Student: The target is the transcriptional modulator of MazE/toxin, MazF, from Clostridia: MVIAEIPYADEGGGKTRPALVLSSYEHNQNRRDLVVAKISGTGVFSPWDVKISKWPEAGLMKPSKVVCDHILVVNKASARKIGHIDPGPLAEVKKKIGLLLSL

The starting nanobody, numbered sequentially, is: QVQLVETGGGLVQAGGSLRLSCAASGNDISLYTMGWFRQAPGKQRELVAAISGGGTADYADSVKGRFTISRDNTKGSVYLQMNSLKPEDTAVYYCAAVRDGSDNPGVDYWGRGTQVTVSS

Predicted complex (target, then binder):
């Protein structure tokens, strides 16, 4: 799974933020949009959060978490790849997305 | 509004050392996490080092033990001491800033970059 820079709608224009691309490679090749989960640098850790253990190598400026229950759709053309999530955190994200969606 | 200007890049032989400086102006940088990114031709931009407003530093594994990030909040400056340089360290190095209290773990402000070339 890829970490991408996406537009930050809640702060007006001109700013971006990292997000984890959840949608599959096949989906992304055939559709205009990506499904992503928010990546956050602050806040109380919830049961739906996954710590990003190697955040410098992921292209992030500070300790971060994937907020697995904060899912949104973004235009692929507005997204720019900036890194990858490590296998350990990735496995945890997959588990929590499965639980969130009752899979 | 923060403006970032990098200096100190250049050509250096493998095994050598180089010190990059980033002059910040506009806002009080003590409120910011500061960092250095690099981008080699044809490669994705990557974080090299970051330092919080409180002085906690973190490094990418590829540079750990060779590079040291530091800051002088009074001068509004951030530094990257690069020792034991390798040809694979060749890249454009960018200074970056993000607000410490911000939920955003990305970058609010980018510098223009400075070239570092390590010859074998």
């Amino acid at each position: 799974m890829v970490i991408a820079e996406i537009p930050y709608a809640d702060e007006g224009g001109g700013k971006t933020r990292p997000a984890l691309v959840l949608s599959s490679y096949e989906h992304n090749q055939n559709r205009r949009d990506l499904v992503v989960a928010k990546i956050s640098g602050t806040g109380v850790f919830s049961p739906w959060d996954v710590k990003i253990s190697k955040w410098p190598e992921a292209g992030l400026m500070k300790p971060s978490k994937v907020v697995c229950d904060h899912i949104l759709v973004v235009n692929k053309a507005s997204a720019r790849k900036i890194g990858h999530i490590d296998p350990g955190p990735l496995a945890e994200v997959k588990k929590k997305i499965g639980l969130l969606l009752s899979l | 509004q923060v403006q970032l200007v990098e200096t100190g890049g250049g050509l250096v032989q493998a095994g050598g050392s180089l010190r990059l400086s980033c002059a910040a102006s506009g806002n009080d940088i003590s409120l910011y996490t500061m960092g250095w990114f690099r981008q080699a031709p044809g490669k994705q931009r990557e974080l090299v080092a970051a330092i919080s407003g409180g002085g906690t530093a973190d490094y990418a594994d590829s540079v750990k033990g060779r590079f040291t990030i530091s800051r002088d909040n009074t001068k509004g400056s951030v530094y990257l001491q690069m020792n034991s340089l390798k040809p694979e360290d060749t890249a454009v190095y960018y200074c970056a800033a993000v607000r410490d209290g911000s939920d955003n773990p990305g970058v609010d402000y980018w510098g223009r970059g400075t070239q570092v070339t390590v010859s074998s």

All structures here, and all verdicts on whether binding rises, falls or holds, are computed rather than measured.

Would you expect A96Y to destabilise the complex?

Tutor: Yes, the predicted loss is large. Ala96, in the binder's CDR3, rests against the target's Met61, while the variant has no reliable binding arrangement. A tyrosine ring probably cannot fit where that methyl group sits.

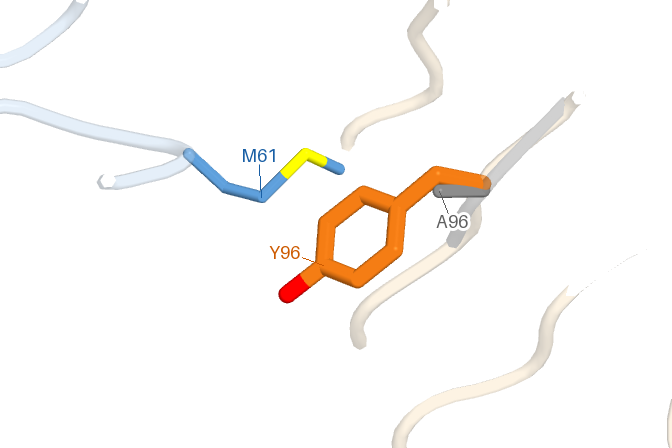
A96Y laid onto the earlier pose beside target Met61, with the old side chain gray, the new one orange and the target blue. In every panel, a dashed line is a polar contact in that particular model; the text goes by what most predictions agree on, which may be fewer bonds.

Student: Would adopting M34S with Y59T improve our starting design?

Tutor: No, it is predicted to be a lateral change, so we keep the original. CDR1 position 34 only grazes target Met61 with either side chain. In CDR2, threonine gives up Tyr59's faint contact with target Pro56 and Glu57, which apparently matters little.

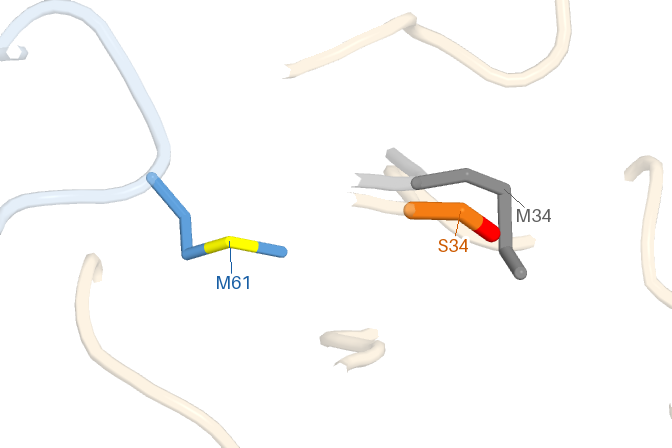
M34S near target Met61.

Student: Does G35S with D100E help or hurt?

Tutor: Neither, by prediction. Binder Gly35 and Asp100 brush target Met61 and Lys62, respectively, and their replacements make no steady contact. The binder shifts, losing packing on target Trp55, Pro56 and Ile82 while CDR3 gains contacts, so the changes may cancel.

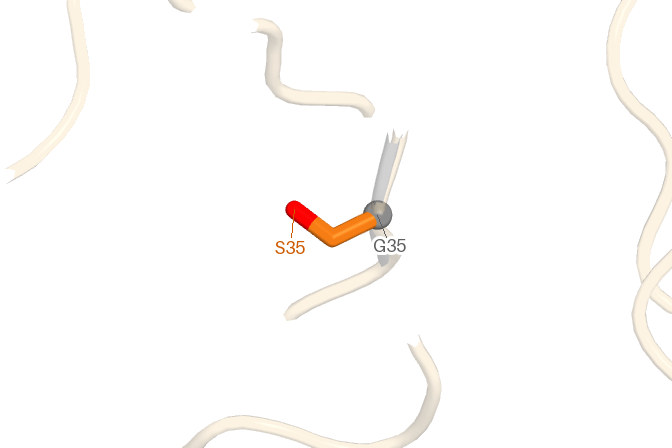
G35S, with the old binder laid onto the new pose and no target residue close enough to draw.

Student: True or false: the A50P variant and the best design so far bind about equally.

Tutor: True, as modelled. In CDR2, proline packs against target Met61, which Ala50 hardly reaches, but binder Ala96 loses its contact with that methionine. This looks like one nonpolar contact traded for another.

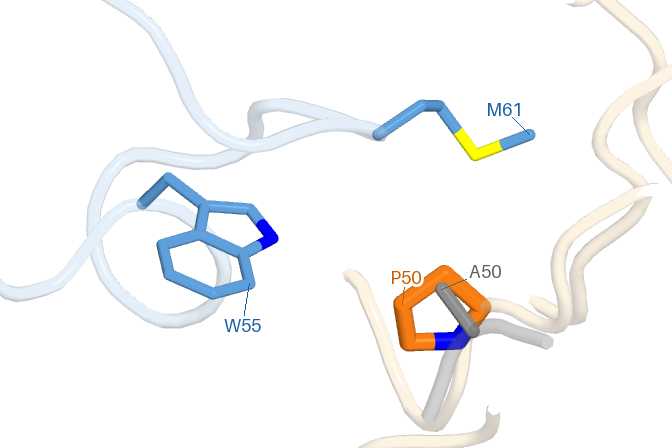
A50P with target Trp55 and Met61.

Student: How does T33D with A97L compare in affinity with the best design so far?

Tutor: Its predicted affinity falls far short. Binder Thr33 and Ala97 both lie at the edge of target Met61, and the variant has no dependable pose. Charge near a greasy side chain or extra bulk could be responsible, but the pair doesn't separate them.

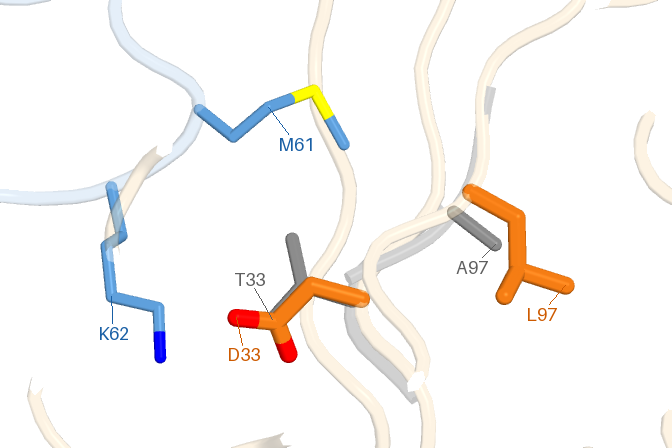
T33D and A97L with target Met61 and Lys62.

Student: Does Y59E with G101D make it bind better?

Tutor: No, computed binding stays about the same. Binder position 59 again loses only a marginal contact. Asp101, like the glycine before it, just skims target Thr42 and Lys62, forming no salt bridge with the lysine.

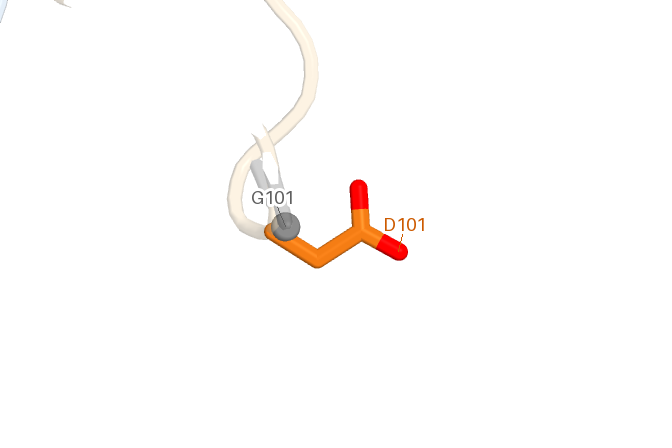
G101D, with no target residue close enough to draw.

Student: Would D103N with G106D destabilise the complex?

Tutor: Yes, it is likely destabilised. Binder Asp103 forms salt bridges with target Arg17 and Lys38, and neutral asparagine loses them while keeping backbone hydrogen bonds. Asp106 makes more contact than glycine, including a hydrogen bond to target Thr16, but brings negative charge near target Glu5. Either electrostatic change could explain the drop.

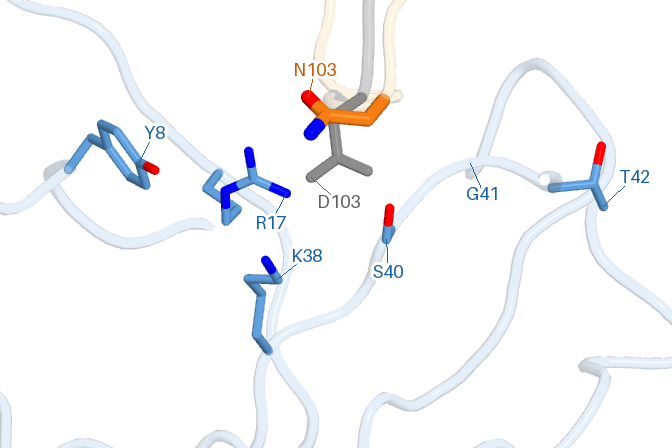
D103N with target Tyr8, Arg17, Lys38, Ser40, Gly41 and Thr42.

Student: Would switching to G35A with D100I be an improvement?

Tutor: No, a predicted setback. Neither new side chain holds a steady target contact, and the binder loses Ala96's packing on target Met61, Gln44's on Ile82 and Asp61's backbone hydrogen bond to Glu57. The effect seems indirect, and I can't assign it to either substitution.

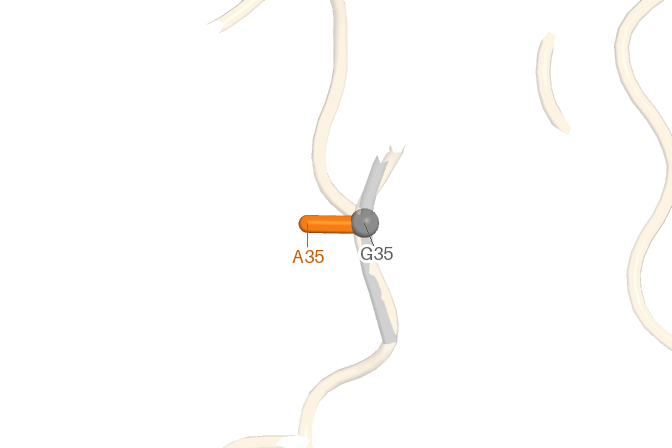
G35A, with the old binder laid onto the new pose and no target residue close enough to draw.

Student: Say whether G106Y hurts or helps.

Tutor: It helps in the prediction, and becomes the best design so far. Binder Gly106 scarcely meets target Pro18 and Met61, whereas tyrosine lies against target Glu5, Pro18, Gly59 and Ile82. The ring probably covers surface that glycine leaves bare, without the charge aspartate brought. Binder Thr33 and Ala50 also gain packing on target Lys62 and Met61, respectively.

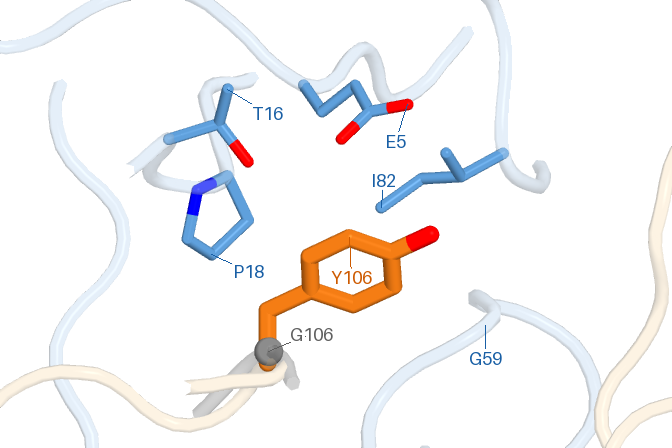
G106Y with target Glu5, Thr16, Pro18, Gly59 and Ile82.

Student: Claim: adding A96H and D100E leaves binding about equal. True or false?

Tutor: False, predicted binding is far worse, with no credible pose. Beforehand, binder Ala96 touches target Met61 and Asp100's backbone hydrogen-bonds to target Lys62. Since D100E was tolerated in an earlier pair and another ring at 96 fared badly, I suspect the histidine.

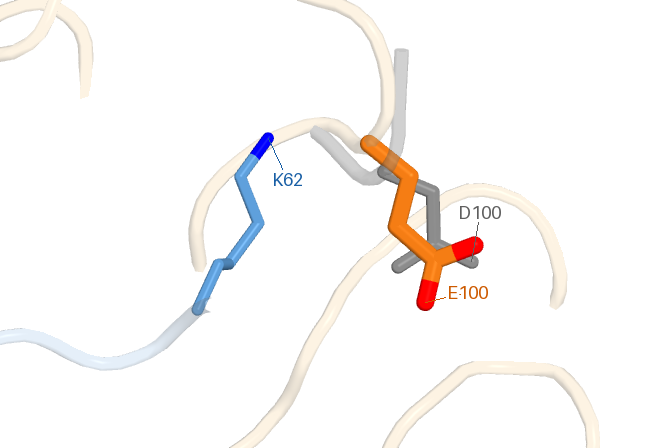
D100E laid onto the earlier pose beside target Lys62.

Student: How does D58N with D100E compare with the best design so far?

Tutor: It is predicted to outperform it, and both substitutions carry forward. Binder Asn58 keeps aspartate's packing on target Trp55 but not Pro56, and Glu100 loses the backbone bond to target Lys62. Meanwhile, framework Gln44 regains its hold on target Ile82, and Leu47 reaches target Gly59. A neutral amide may suit the tryptophan better, though neither substitution is isolated.

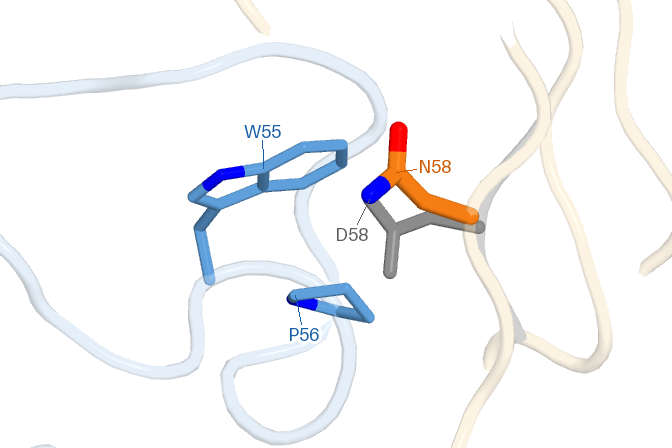
D58N with target Trp55 and Pro56.

Student: Does G101D with Y106P raise binding?

Tutor: No, modelled binding falls sharply and no trustworthy pose emerges. Binder Tyr106, which now also hydrogen-bonds to target Arg80, gives way to a small residue that constrains the backbone. That is the likelier cause, as Gly101 is peripheral and accepted aspartate before.

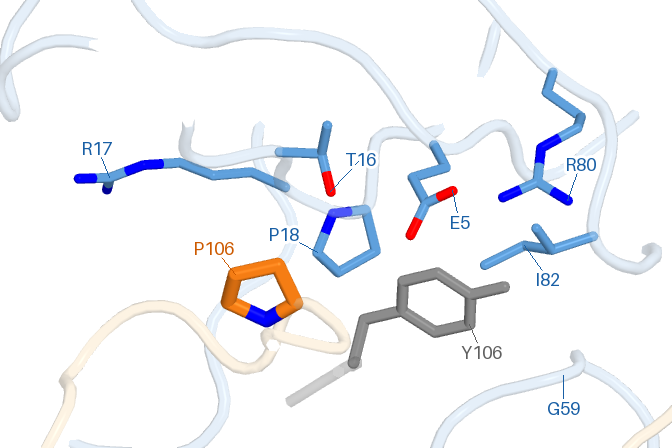
Y106P with target Glu5, Thr16, Arg17, Pro18, Gly59, Arg80 and Ile82.

Student: Would you expect G35S alone to destabilise the complex?

Tutor: Yes, it is likely less stable. Binder Ser35 presses on target Met61, which glycine only grazes, and binder Ala96 loses its contact there. The hydroxyl may intrude on a nonpolar pocket. In the earlier, neutral pair, the binder shifted and serine stayed clear, so context seems to matter.

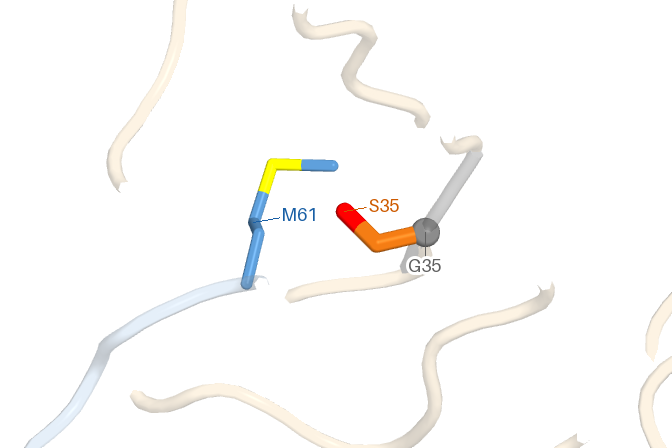
G35S beside target Met61.

Student: Would swapping in P105M improve our hit?

Tutor: No, the prediction is a sideways move, so proline stays. Binder Met105 keeps the packing on target Ser40, Gly41, Lys62 and Ser64 and the backbone bond to Met61, while trading Pro18 for Ile39. Either nonpolar residue seems to suit, although binder Gln44 and Leu47 lose their contacts with target Ile82 and Gly59.

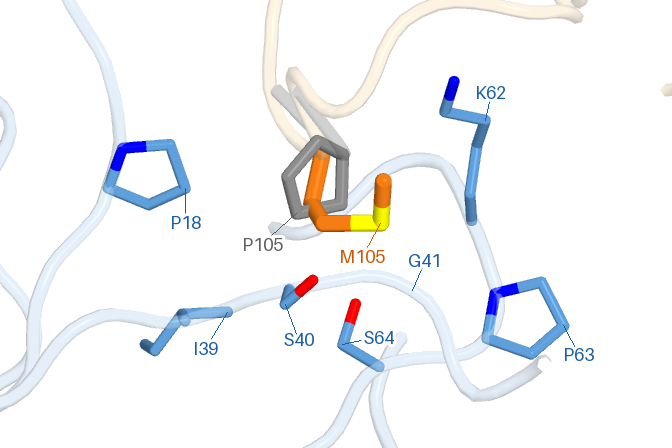
P105M with target Pro18, Ile39, Ser40, Gly41, Lys62, Pro63 and Ser64.

Student: Does A50G with Y106H hurt or help?

Tutor: It is predicted to hurt greatly, leaving no convincing pose. Glycine removes the binder's methyl group against target Met61, and histidine is smaller and more polar than the tyrosine spanning target Pro18 and Ile82. Both could weaken packing, and their shares are unknown.

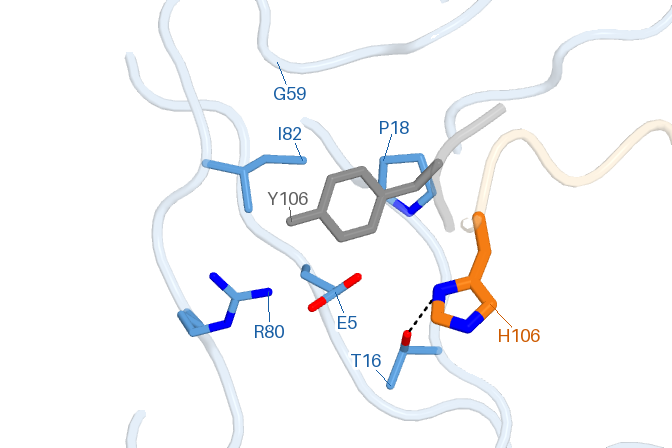
Y106H with target Glu5, Thr16, Pro18, Gly59, Arg80 and Ile82.

Student: True or false: N58D with Y106F binds about as well as the best design so far.

Tutor: False, it is expected to bind worse. Binder Phe106 still covers target Glu5, Pro18 and Ile82, but loses Gly59 and, lacking a hydroxyl, the hydrogen bond to Arg80. Binder Asp58 still meets target Trp55. The missing hydroxyl, the restored charge or both may be to blame.

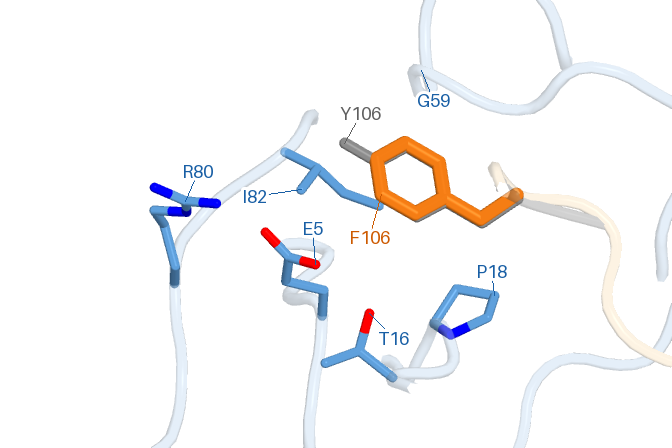
Y106F with target Glu5, Thr16, Pro18, Gly59, Arg80 and Ile82.

Student: How does A50R compare in affinity?

Tutor: It closely matches the best design so far in the prediction, and alanine stays. Binder Arg50 replaces packing on target Met61 with a hydrogen bond to its backbone, and reaches target Trp55. Binder Thr33 and Asp61 lose contacts with target Lys62 and Glu57, perhaps offsetting that gain.

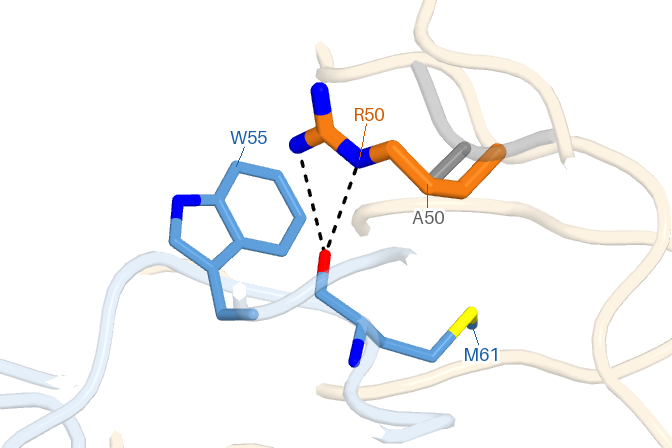
A50R with target Trp55 and Met61.

Student: Does P105M with V107S make it bind better?

Tutor: Yes, predicted binding goes up, and both are kept. Binder Met105 again trades target Pro18 for Ile39. Ser107 gives up valine's packing on target Met61, only brushing it and Glu5. Unlike with P105M alone, binder Gln44 and Leu47 retain their contacts. Since that step was neutral, serine seems to make the difference, perhaps only alongside methionine, but its own contacts don't explain why.

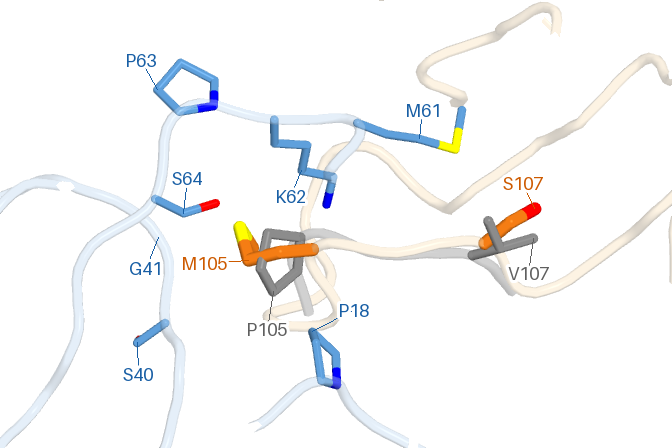
P105M and V107S with target Pro18, Ser40, Gly41, Met61, Lys62, Pro63 and Ser64.

Student: Which design is best overall?

Tutor: The one carrying D58N, D100E, P105M, G106Y and V107S, predicted to bind far better than the start: QVQLVETGGGLVQAGGSLRLSCAASGNDISLYTMGWFRQAPGKQRELVAAISGGGTANYADSVKGRFTISRDNTKGSVYLQMNSLKPEDTAVYYCAAVREGSDNMYSDYWGRGTQVTVSS

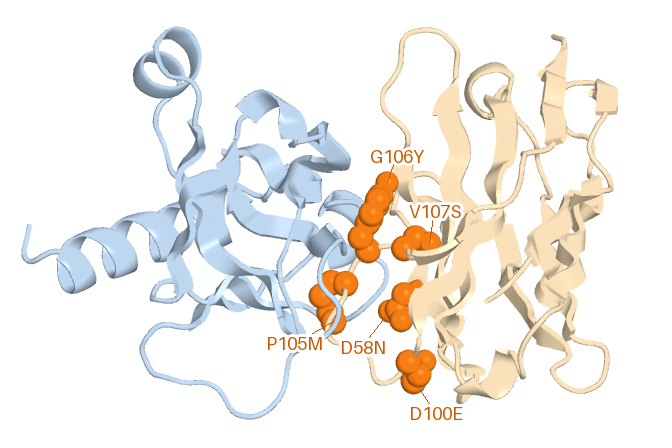
The final complex, target pale blue and binder pale orange, with side chains that differ from the start as orange spheres.

Student: What does this target want from a binder?

Tutor: The predictions favor a mostly nonpolar cradle for target Met61, formed by binder Thr33, Phe37, Ala50, Ala96 and Val98. Keep 96 small and 35 glycine, while 50 accepts proline or arginine.

In the binder's CDR3, they favor tyrosine at 106 over target Pro18 and Ile82, an acid at 103 facing target Lys38, and methionine at 105 paired with serine at 107. The loop's backbone bonds to target Met61 and Lys62, so it is worth preserving. Outside that loop, binder Asn58 meets target Trp55, Asp61 pairs with Lys54, Leu47 covers Pro56, and Gln44 holds Ile82. Binder positions 34, 59 and 101 appear more forgiving.

The predictions argue against rings at 96 and, less certainly because these came in pairs, against T33D with A97L, neutralising Asp103, or replacing Tyr106 with aspartate, proline, histidine or phenylalanine.